# A minibinder for Tepidiphilus sirohydrochlorin chelatase

Target, sirohydrochlorin chelatase from Tepidiphilus (possibly a single domain): MNTTPAVILFAHGARDPQWAEPVLAVAQQLRQSLPGAFVQPAFLEFLPPGLPEAVEVALARGHRRVVLVPVFIAVGGHLREDLPRLVDSVRAAHPDVSIEVLPALGATESVRRAMADTVLEWVVGGV

Starting binder: QSAIELYLRIQRAAVHFIQQGSEEARREYNEAKRLLLALLAAENEDSEEAERKARQYEREIDYFDEAMREARERRRRRQQ

The two are predicted to dock like this:
């Protein structure tokens, strides 16, 4: 039994594979900071894997605790309804797995602060 | 095929192998890995940025190599 969490970075995805690069970069940094954790990007559309597949991979590796991190600026529109439904369907398929859904990254003050600081550096540094 | 496309092939094959343990998935993983490493070697000669990106992809390949080994070992233990 693996007691460390599997961390799923859940993002929208796009037809252009380059869209995945920032999510992969976050995954890489996280893997260095969380020894023993399995970190797996997953995508709503276009890019593999989807959320159900990512959870199955975590289970195959022996994880029974999953932390799902929505990599979004905001959760709105169809995603507000679709994400809970998708998570509920995965919970129903795997009742022995604990799935904790964290707030979207854009909803966190630290992420918003980092975005603002970066823009400020560009604006001030360009002068 | 671009580096990111080959990397996503590697990821897809690794996920399938972790799920299913098929030898077909393992062969695809190794082929895509070979192609990506060759591409990165050709591009790496051109700039420090290319070298840095190559190292990033190589670390990710190492991560998936380990994940595949662990999945295979866990599958063997379950069969005992």
């Amino acid at each position: 039994m693996n007691t460390t969490p599997a961390v799923i970075l859940f993002a929208h995805g796009a037809r252009d594979p380059q869209w995945a690069e920032p999510v992969l970069a976050v995954a890489q940094q996280l893997r260095q900071s969380l020894p023993g954790a399995f970190v797996q990007p997953a995508f709503l559309e276009f890019l593999p894997p989807g959320l159900p597949e990512a959870v199955e991979v975590a289970l195959a590796r022996g994880h029974r605790r999953v932390v799902l991190v929505p990599v979004f600026i905001a959760v709105g529109g169809h995603l507000r309804e679709d994400l809970p439904r998708l998570v509920d369907s995965v919970r129903a398929a795997h009742p022995d797995v604990s799935i904790e859904v964290l707030p979207a990254l854009g909803a966190t003050e630290s992420v918003r602060r980092a975005m603002a600081d970066t823009v400020l550096e560009w604006v001030v540094g360009g002068v | 095929q671009s580096a990111i496309e080959l990397y996503l092939r590697i990821q897809r094959a690794a996920v399938h192998f972790i799920q299913q343990g098929s030898e077909e998935a393992r062969r695809e993983y190794n082929e895509a890995k070979r192609l990506l490493l060759a591409l990165l070697a050709a591009e790496n000669e051109d700039s420090e940025e290319a070298e840095r990106k190559a190292r990033q992809y190589e670390r990710e390949i190492d991560y998936f190599d380990e994940a595949m080994r662990e999945a295979r070992e866990r599958r063997r233990r379950r069969q005992q």

All structures and binding outcomes here were computed, and none was checked by experiment.

## Helix 1 and position 56

The first variant changed Glu5 to Gln in the binder's helix 1, where the glutamate rested against the target's Pro17. Computed binding held level, so the starting design remained the running best. The glutamine could not be placed with confidence.

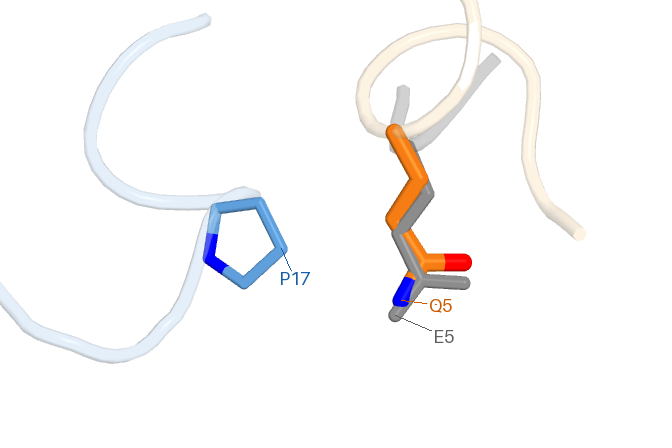
Glu5 to Gln beside Pro17, with the old side chain gray, the new one orange and the target's residues blue. Only one of the repeated predictions is pictured each time, with dashes for its possible hydrogen bonds; the description keeps to bonds found in a majority of the models.

Leu8, also against the target's Pro17, was edited from Leu to Phe. This gave a predicted gain and became the running best. The ring kept Pro17 and reached the target's Ala20, Phe43, Leu47 and Pro48, although the binder's Glu5 lost touch with Pro17. The larger side chain probably filled this nonpolar patch more completely.

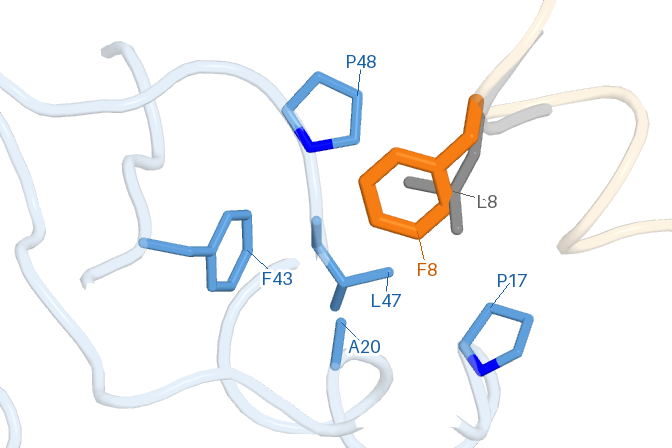
Leu8 to Phe among the target's Pro17, Ala20, Phe43, Leu47 and Pro48.

In helix 3, the edit Gln56 to Ile replaced a residue that grazed the target's Gln28. The modelled interaction got weaker, and Gln56 stayed. The isoleucine's position was uncertain, leaving the cause unclear.

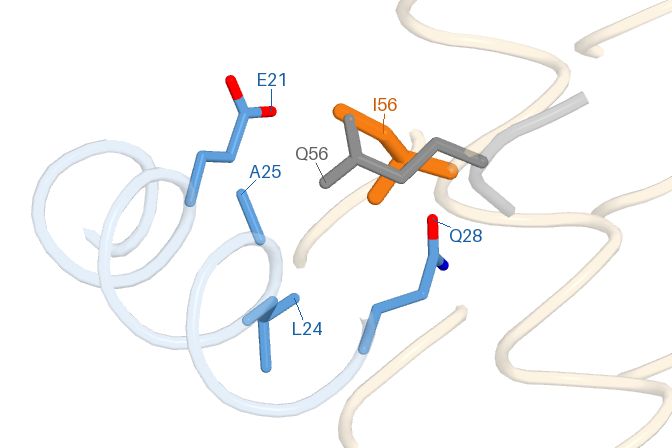
Gln56 to Ile near the target's Glu21, Leu24, Ala25 and Gln28.

Gln19 to Arg altered a helix 1 residue in light contact with the target's Glu53, Glu56 and Val57. Computed binding went up, and the edit was kept. Arginine packed against these residues and formed a salt bridge with Glu56. A long, positive side chain likely suited this acidic stretch of target helix.

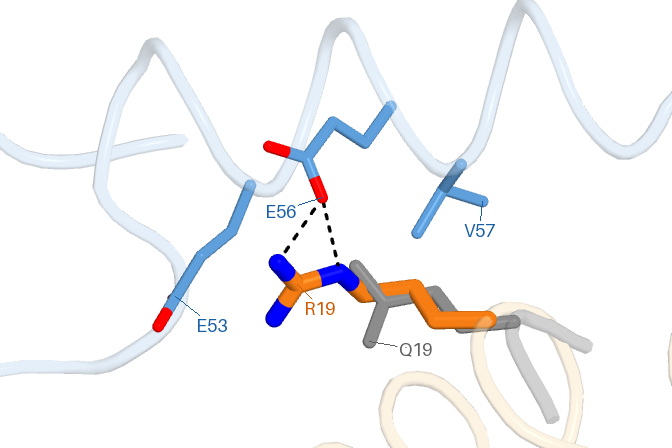
Gln19 to Arg facing the target's Glu53, Glu56 and Val57.

One turn earlier, Val15 lay against the target's Val57, and the next edit was Val15 to Leu. A large predicted gain made this the running best. Leucine added contacts with the target's Gln40 and Pro49, and the binder's Gln11 gained a hydrogen bond to Gln40, while its Arg12 eased away from Pro48. The extra reach seems to have closed a gap that valine left open.

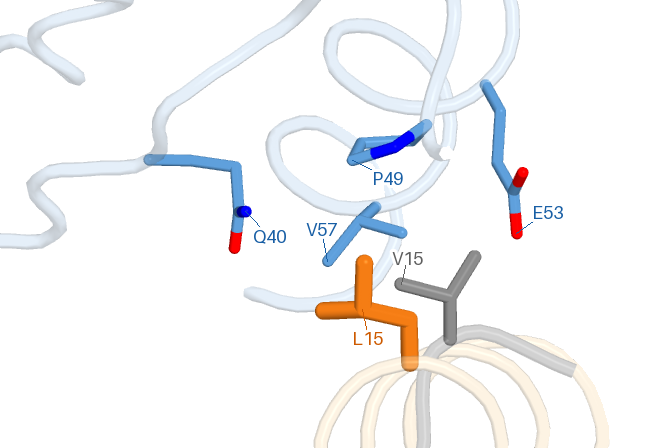
Val15 to Leu with the target's Gln40, Pro49, Glu53 and Val57.

## Along helix 3

Phe64 to Tyr added a hydroxyl to a binder residue with no lasting target contact. It was computed to be unfavorable and was dropped. The tyrosine did hydrogen-bond to the target's Gln40, but that bond may not have repaid the cost of taking a polar group out of water.

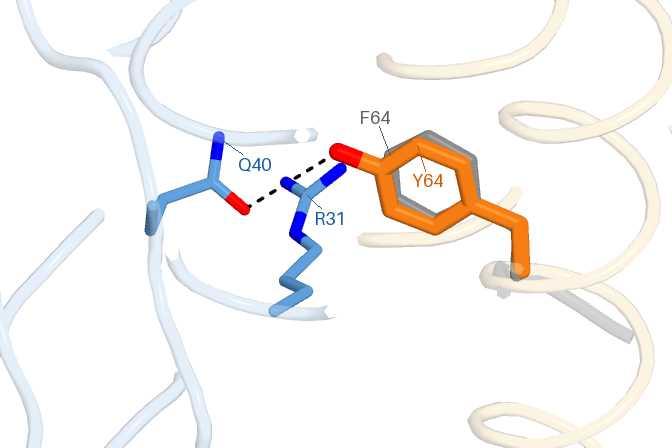
Phe64 to Tyr near the target's Arg31 and Gln40.

Arg52 likewise had no regular contact with the target. With Arg52 to Lys, computed binding was essentially unchanged, and the arginine stayed. Lysine kept the charge and made no steady contact either, which probably explains the indifference.

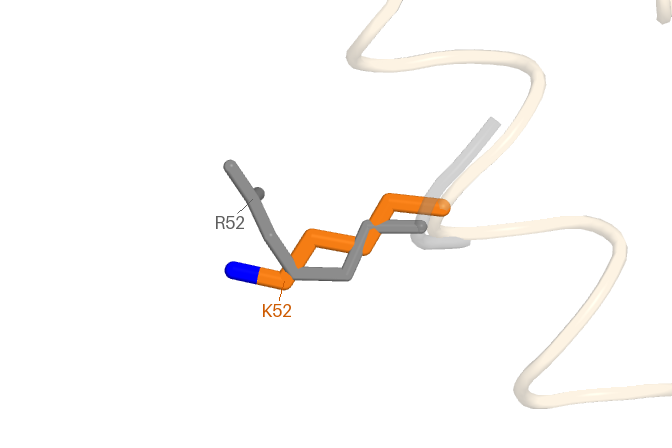
Arg52 to Lys, with no target residue close enough to draw.

One variant combined Gln56 to Ser, Arg59 to His and Tyr63 to Asp. Gln56 and Arg59 had leaned on the target's Gln28, with Gln56 also making a backbone hydrogen bond to it. Tyr63 had packed against the target's Arg31 and hydrogen-bonded to the backbone of Val39. The modelled interaction got much weaker, and the set was discarded.

Ser56 still met Gln28, His59 brushed Arg31, and Asp63 touched the target's Phe38 and paired with its Arg61. The binder shifted, making new contacts through Ser2 and Ile4 but losing Gln11's hydrogen bonds and Leu15's contact with Gln40. Shortening these side chains may have unseated both helices, though no single edit can be blamed.

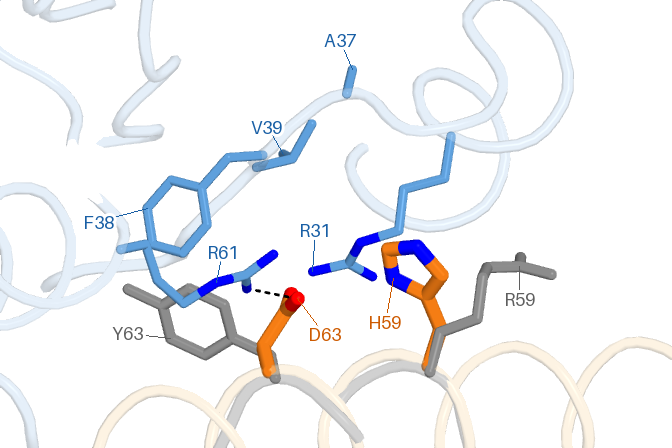
Tyr63 to Asp and Arg59 to His, with the old binder laid onto the new pose, near the target's Arg31, Ala37, Phe38, Val39 and Arg61.

Ala67 to Leu enlarged a binder residue that only skimmed the target's Arg61. The edit was expected to enhance affinity and joined the running best. Leucine settled against the target's Phe38, a natural partner for a nonpolar side chain. That packing apparently outweighed changes elsewhere: the binder's Gln56 loosened from Gln28, and its Arg74 lost a hydrogen bond to the Arg61 backbone and sat near that residue's like charge.

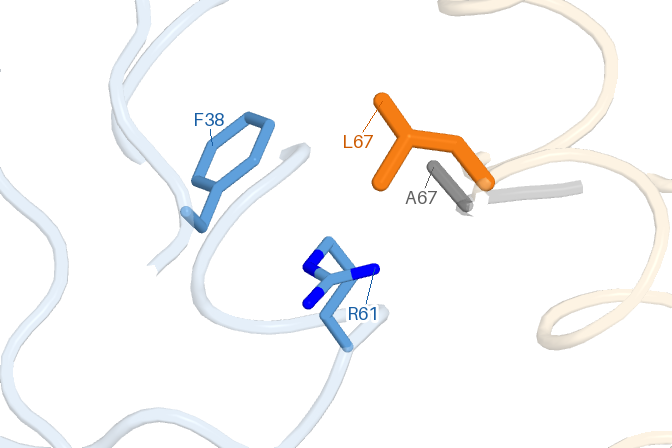
Ala67 to Leu beside the target's Phe38 and Arg61.

## Position 4 and the polar contacts

Near the start of helix 1, Ile4 touched the target's Pro17 and Gln18. The edit Ile4 to Met brought neither a predicted gain nor a loss, and was not retained. Methionine extended to the target's Glu21 and Leu24, but its flexibility may have offset the added contact.

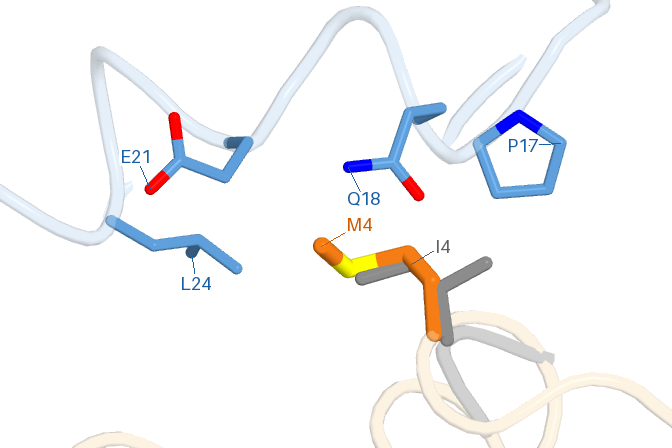
Ile4 to Met with the target's Pro17, Gln18, Glu21 and Leu24.

Gln11 to Phe, Lys53 to Pro and Gln56 to Lys were tried together. Gln11 had hydrogen-bonded to the target's Gln40 and the backbone of Pro48, while Lys53 and Gln56 had lightly touched its Glu21 and Gln28, respectively. Computed binding went down sharply, so the running best stood.

Phe11 packed against the target's Gln40, Pro41 and Pro49, Pro53 had no steady partner, and Lys56 formed a salt bridge with Glu21. Losing Gln11's hydrogen bonds and putting proline in a helix were both plausible causes, but this variant could not separate them.

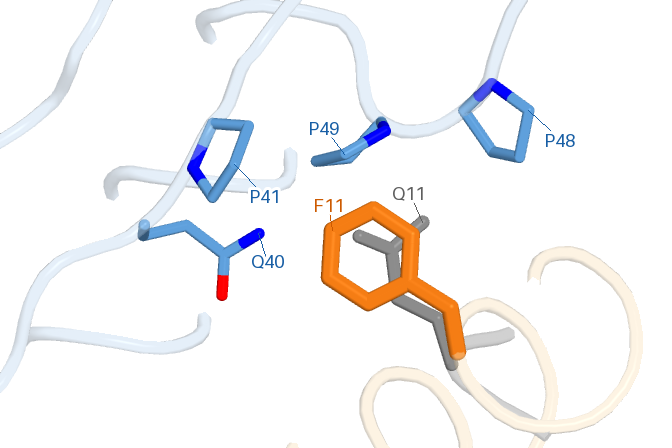
Gln11 to Phe among the target's Gln40, Pro41, Pro48 and Pro49.

Lys53 to Glu, on its own, reversed the binder's charge at the faint contact with the target's Glu21. The modelled interaction stayed about as strong, and Lys53 was kept. The glutamate made no lasting contact, while the binder's Arg74 regained its bond to the Arg61 backbone. The lysine's charge seemed to contribute little.

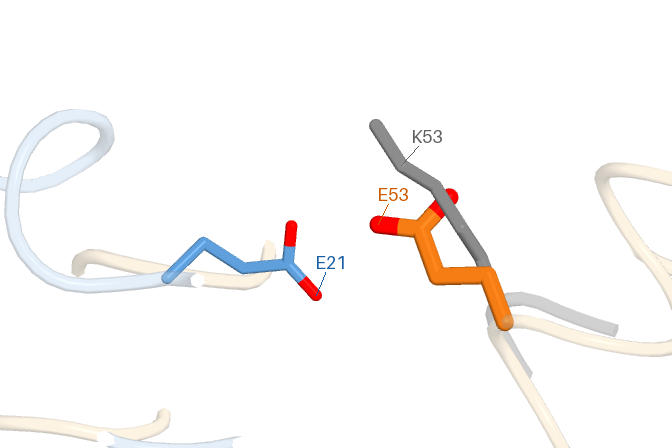
Lys53 to Glu near the target's Glu21.

Glu60 to Ala shortened a helix 3 residue that hydrogen-bonded to the target's Gln28 and formed a salt bridge with its Arg31. The result was a large predicted loss, and the edit was set aside. Alanine only just reached Gln28 and could make neither polar interaction, suggesting that the glutamate anchored this helix.

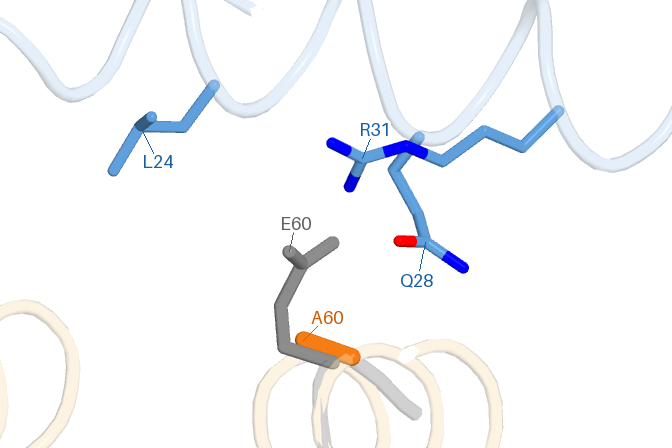
Glu60 to Ala facing the target's Leu24, Gln28 and Arg31.

## Side chains facing the target's loop and helices

The binder's Phe8 sat among the target's Pro17, Ala20, Phe43, Leu47 and Pro48. Changing Phe8 to Tyr was expected to reduce affinity, so phenylalanine remained. Tyrosine held on to only Pro17 and Pro48. Its hydroxyl probably fitted poorly in the nonpolar patch and kept the ring from seating fully.

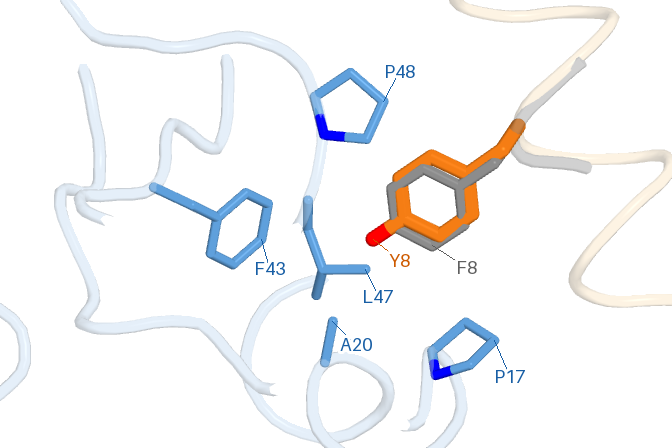
Phe8 to Tyr with the target's Pro17, Ala20, Phe43, Leu47 and Pro48.

Ile18 to Met replaced a helix 1 residue lying against the target's Val57. Computed binding hardly moved, and the running best was unchanged. Methionine kept Val57 and reached the target's Arg61, as did the binder's Leu67. Either nonpolar residue appeared adequate here.

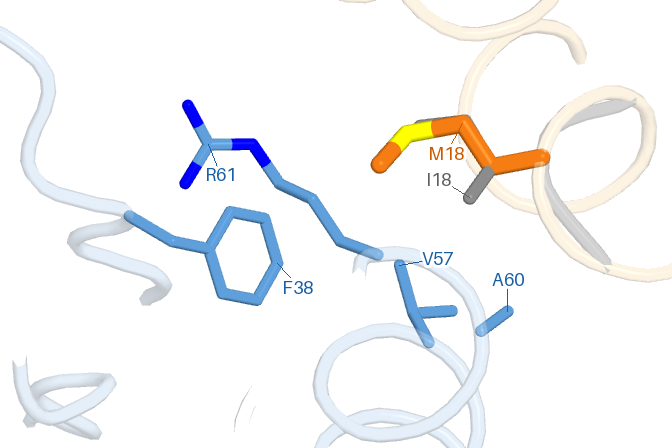
Ile18 to Met near the target's Phe38, Val57, Ala60 and Arg61.

Another variant joined Arg12 to Asn, Gln56 to Phe and Arg78 to Glu. Arg12 had brushed the target's Pro48 and Gln56 its Gln28, while Arg78 had no steady contact. Together the edits were computed to be favorable, and all were carried forward.

Phe56 lay across the target's Leu24, Ala25 and Gln28, with a backbone hydrogen bond to Gln28. Asn12 remained a marginal contact, and Glu78 had no lasting partner. A flat ring may cover that helix in a way isoleucine could not, but the accompanying edits also lowered the binder's net charge, and none was tested alone.

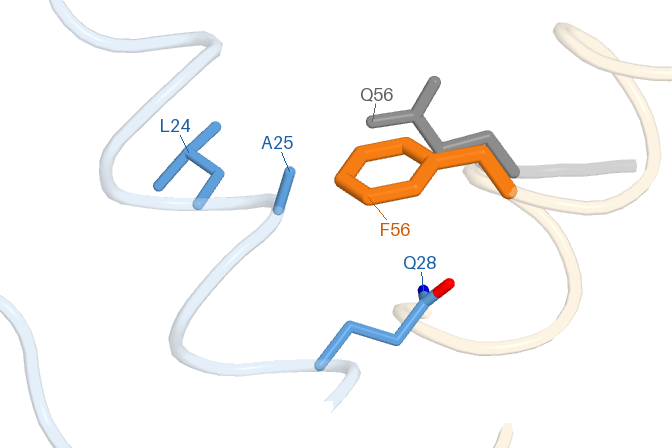
Gln56 to Phe beside the target's Leu24, Ala25 and Gln28.

## The whole interface

That variant was the overall best, with a confidently modelled interface and a large predicted gain over the start. It carried Leu8 to Phe, Arg12 to Asn, Val15 to Leu, Gln19 to Arg, Gln56 to Phe, Ala67 to Leu and Arg78 to Glu.

Final binder: QSAIELYFRIQNAALHFIRQGSEEARREYNEAKRLLLALLAAENEDSEEAERKARFYEREIDYFDELMREARERRRREQQ

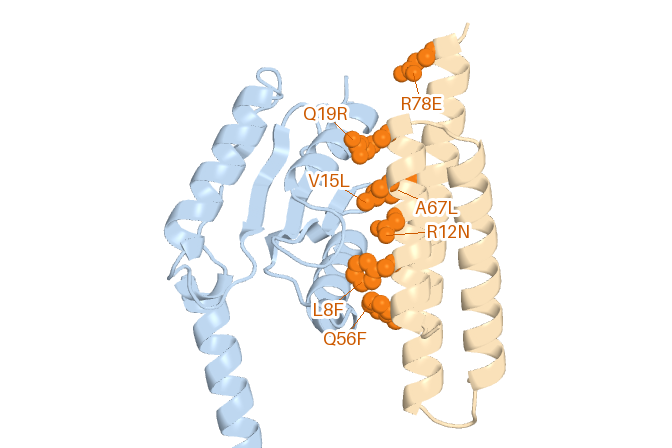
The final complex, with the target pale blue, the binder pale orange and side chains that differ from the start as orange spheres.

The predictions favored well-fitted nonpolar side chains on the binder: Phe8 in the target's patch around Phe43 and Leu47, Leu15 between its Pro49 and Val57, and Leu67 against its Phe38. They also favored complementary charges, with the binder's Arg19 facing Glu53 and Glu56, and its Glu60 engaging Arg31 and Gln28. Phe56 and the hydrogen-bonding Gln11 and Tyr63 belonged to the favored interface too, though their support came only from combined edits.

The predictions argued against tyrosine at binder positions 8 and 64, isoleucine at 56 and alanine at 60. Proline within helix 3 was suspect but never isolated. The single edits tried at positions 4, 5, 18, 52 and 53 made little computed difference, even where they added contacts.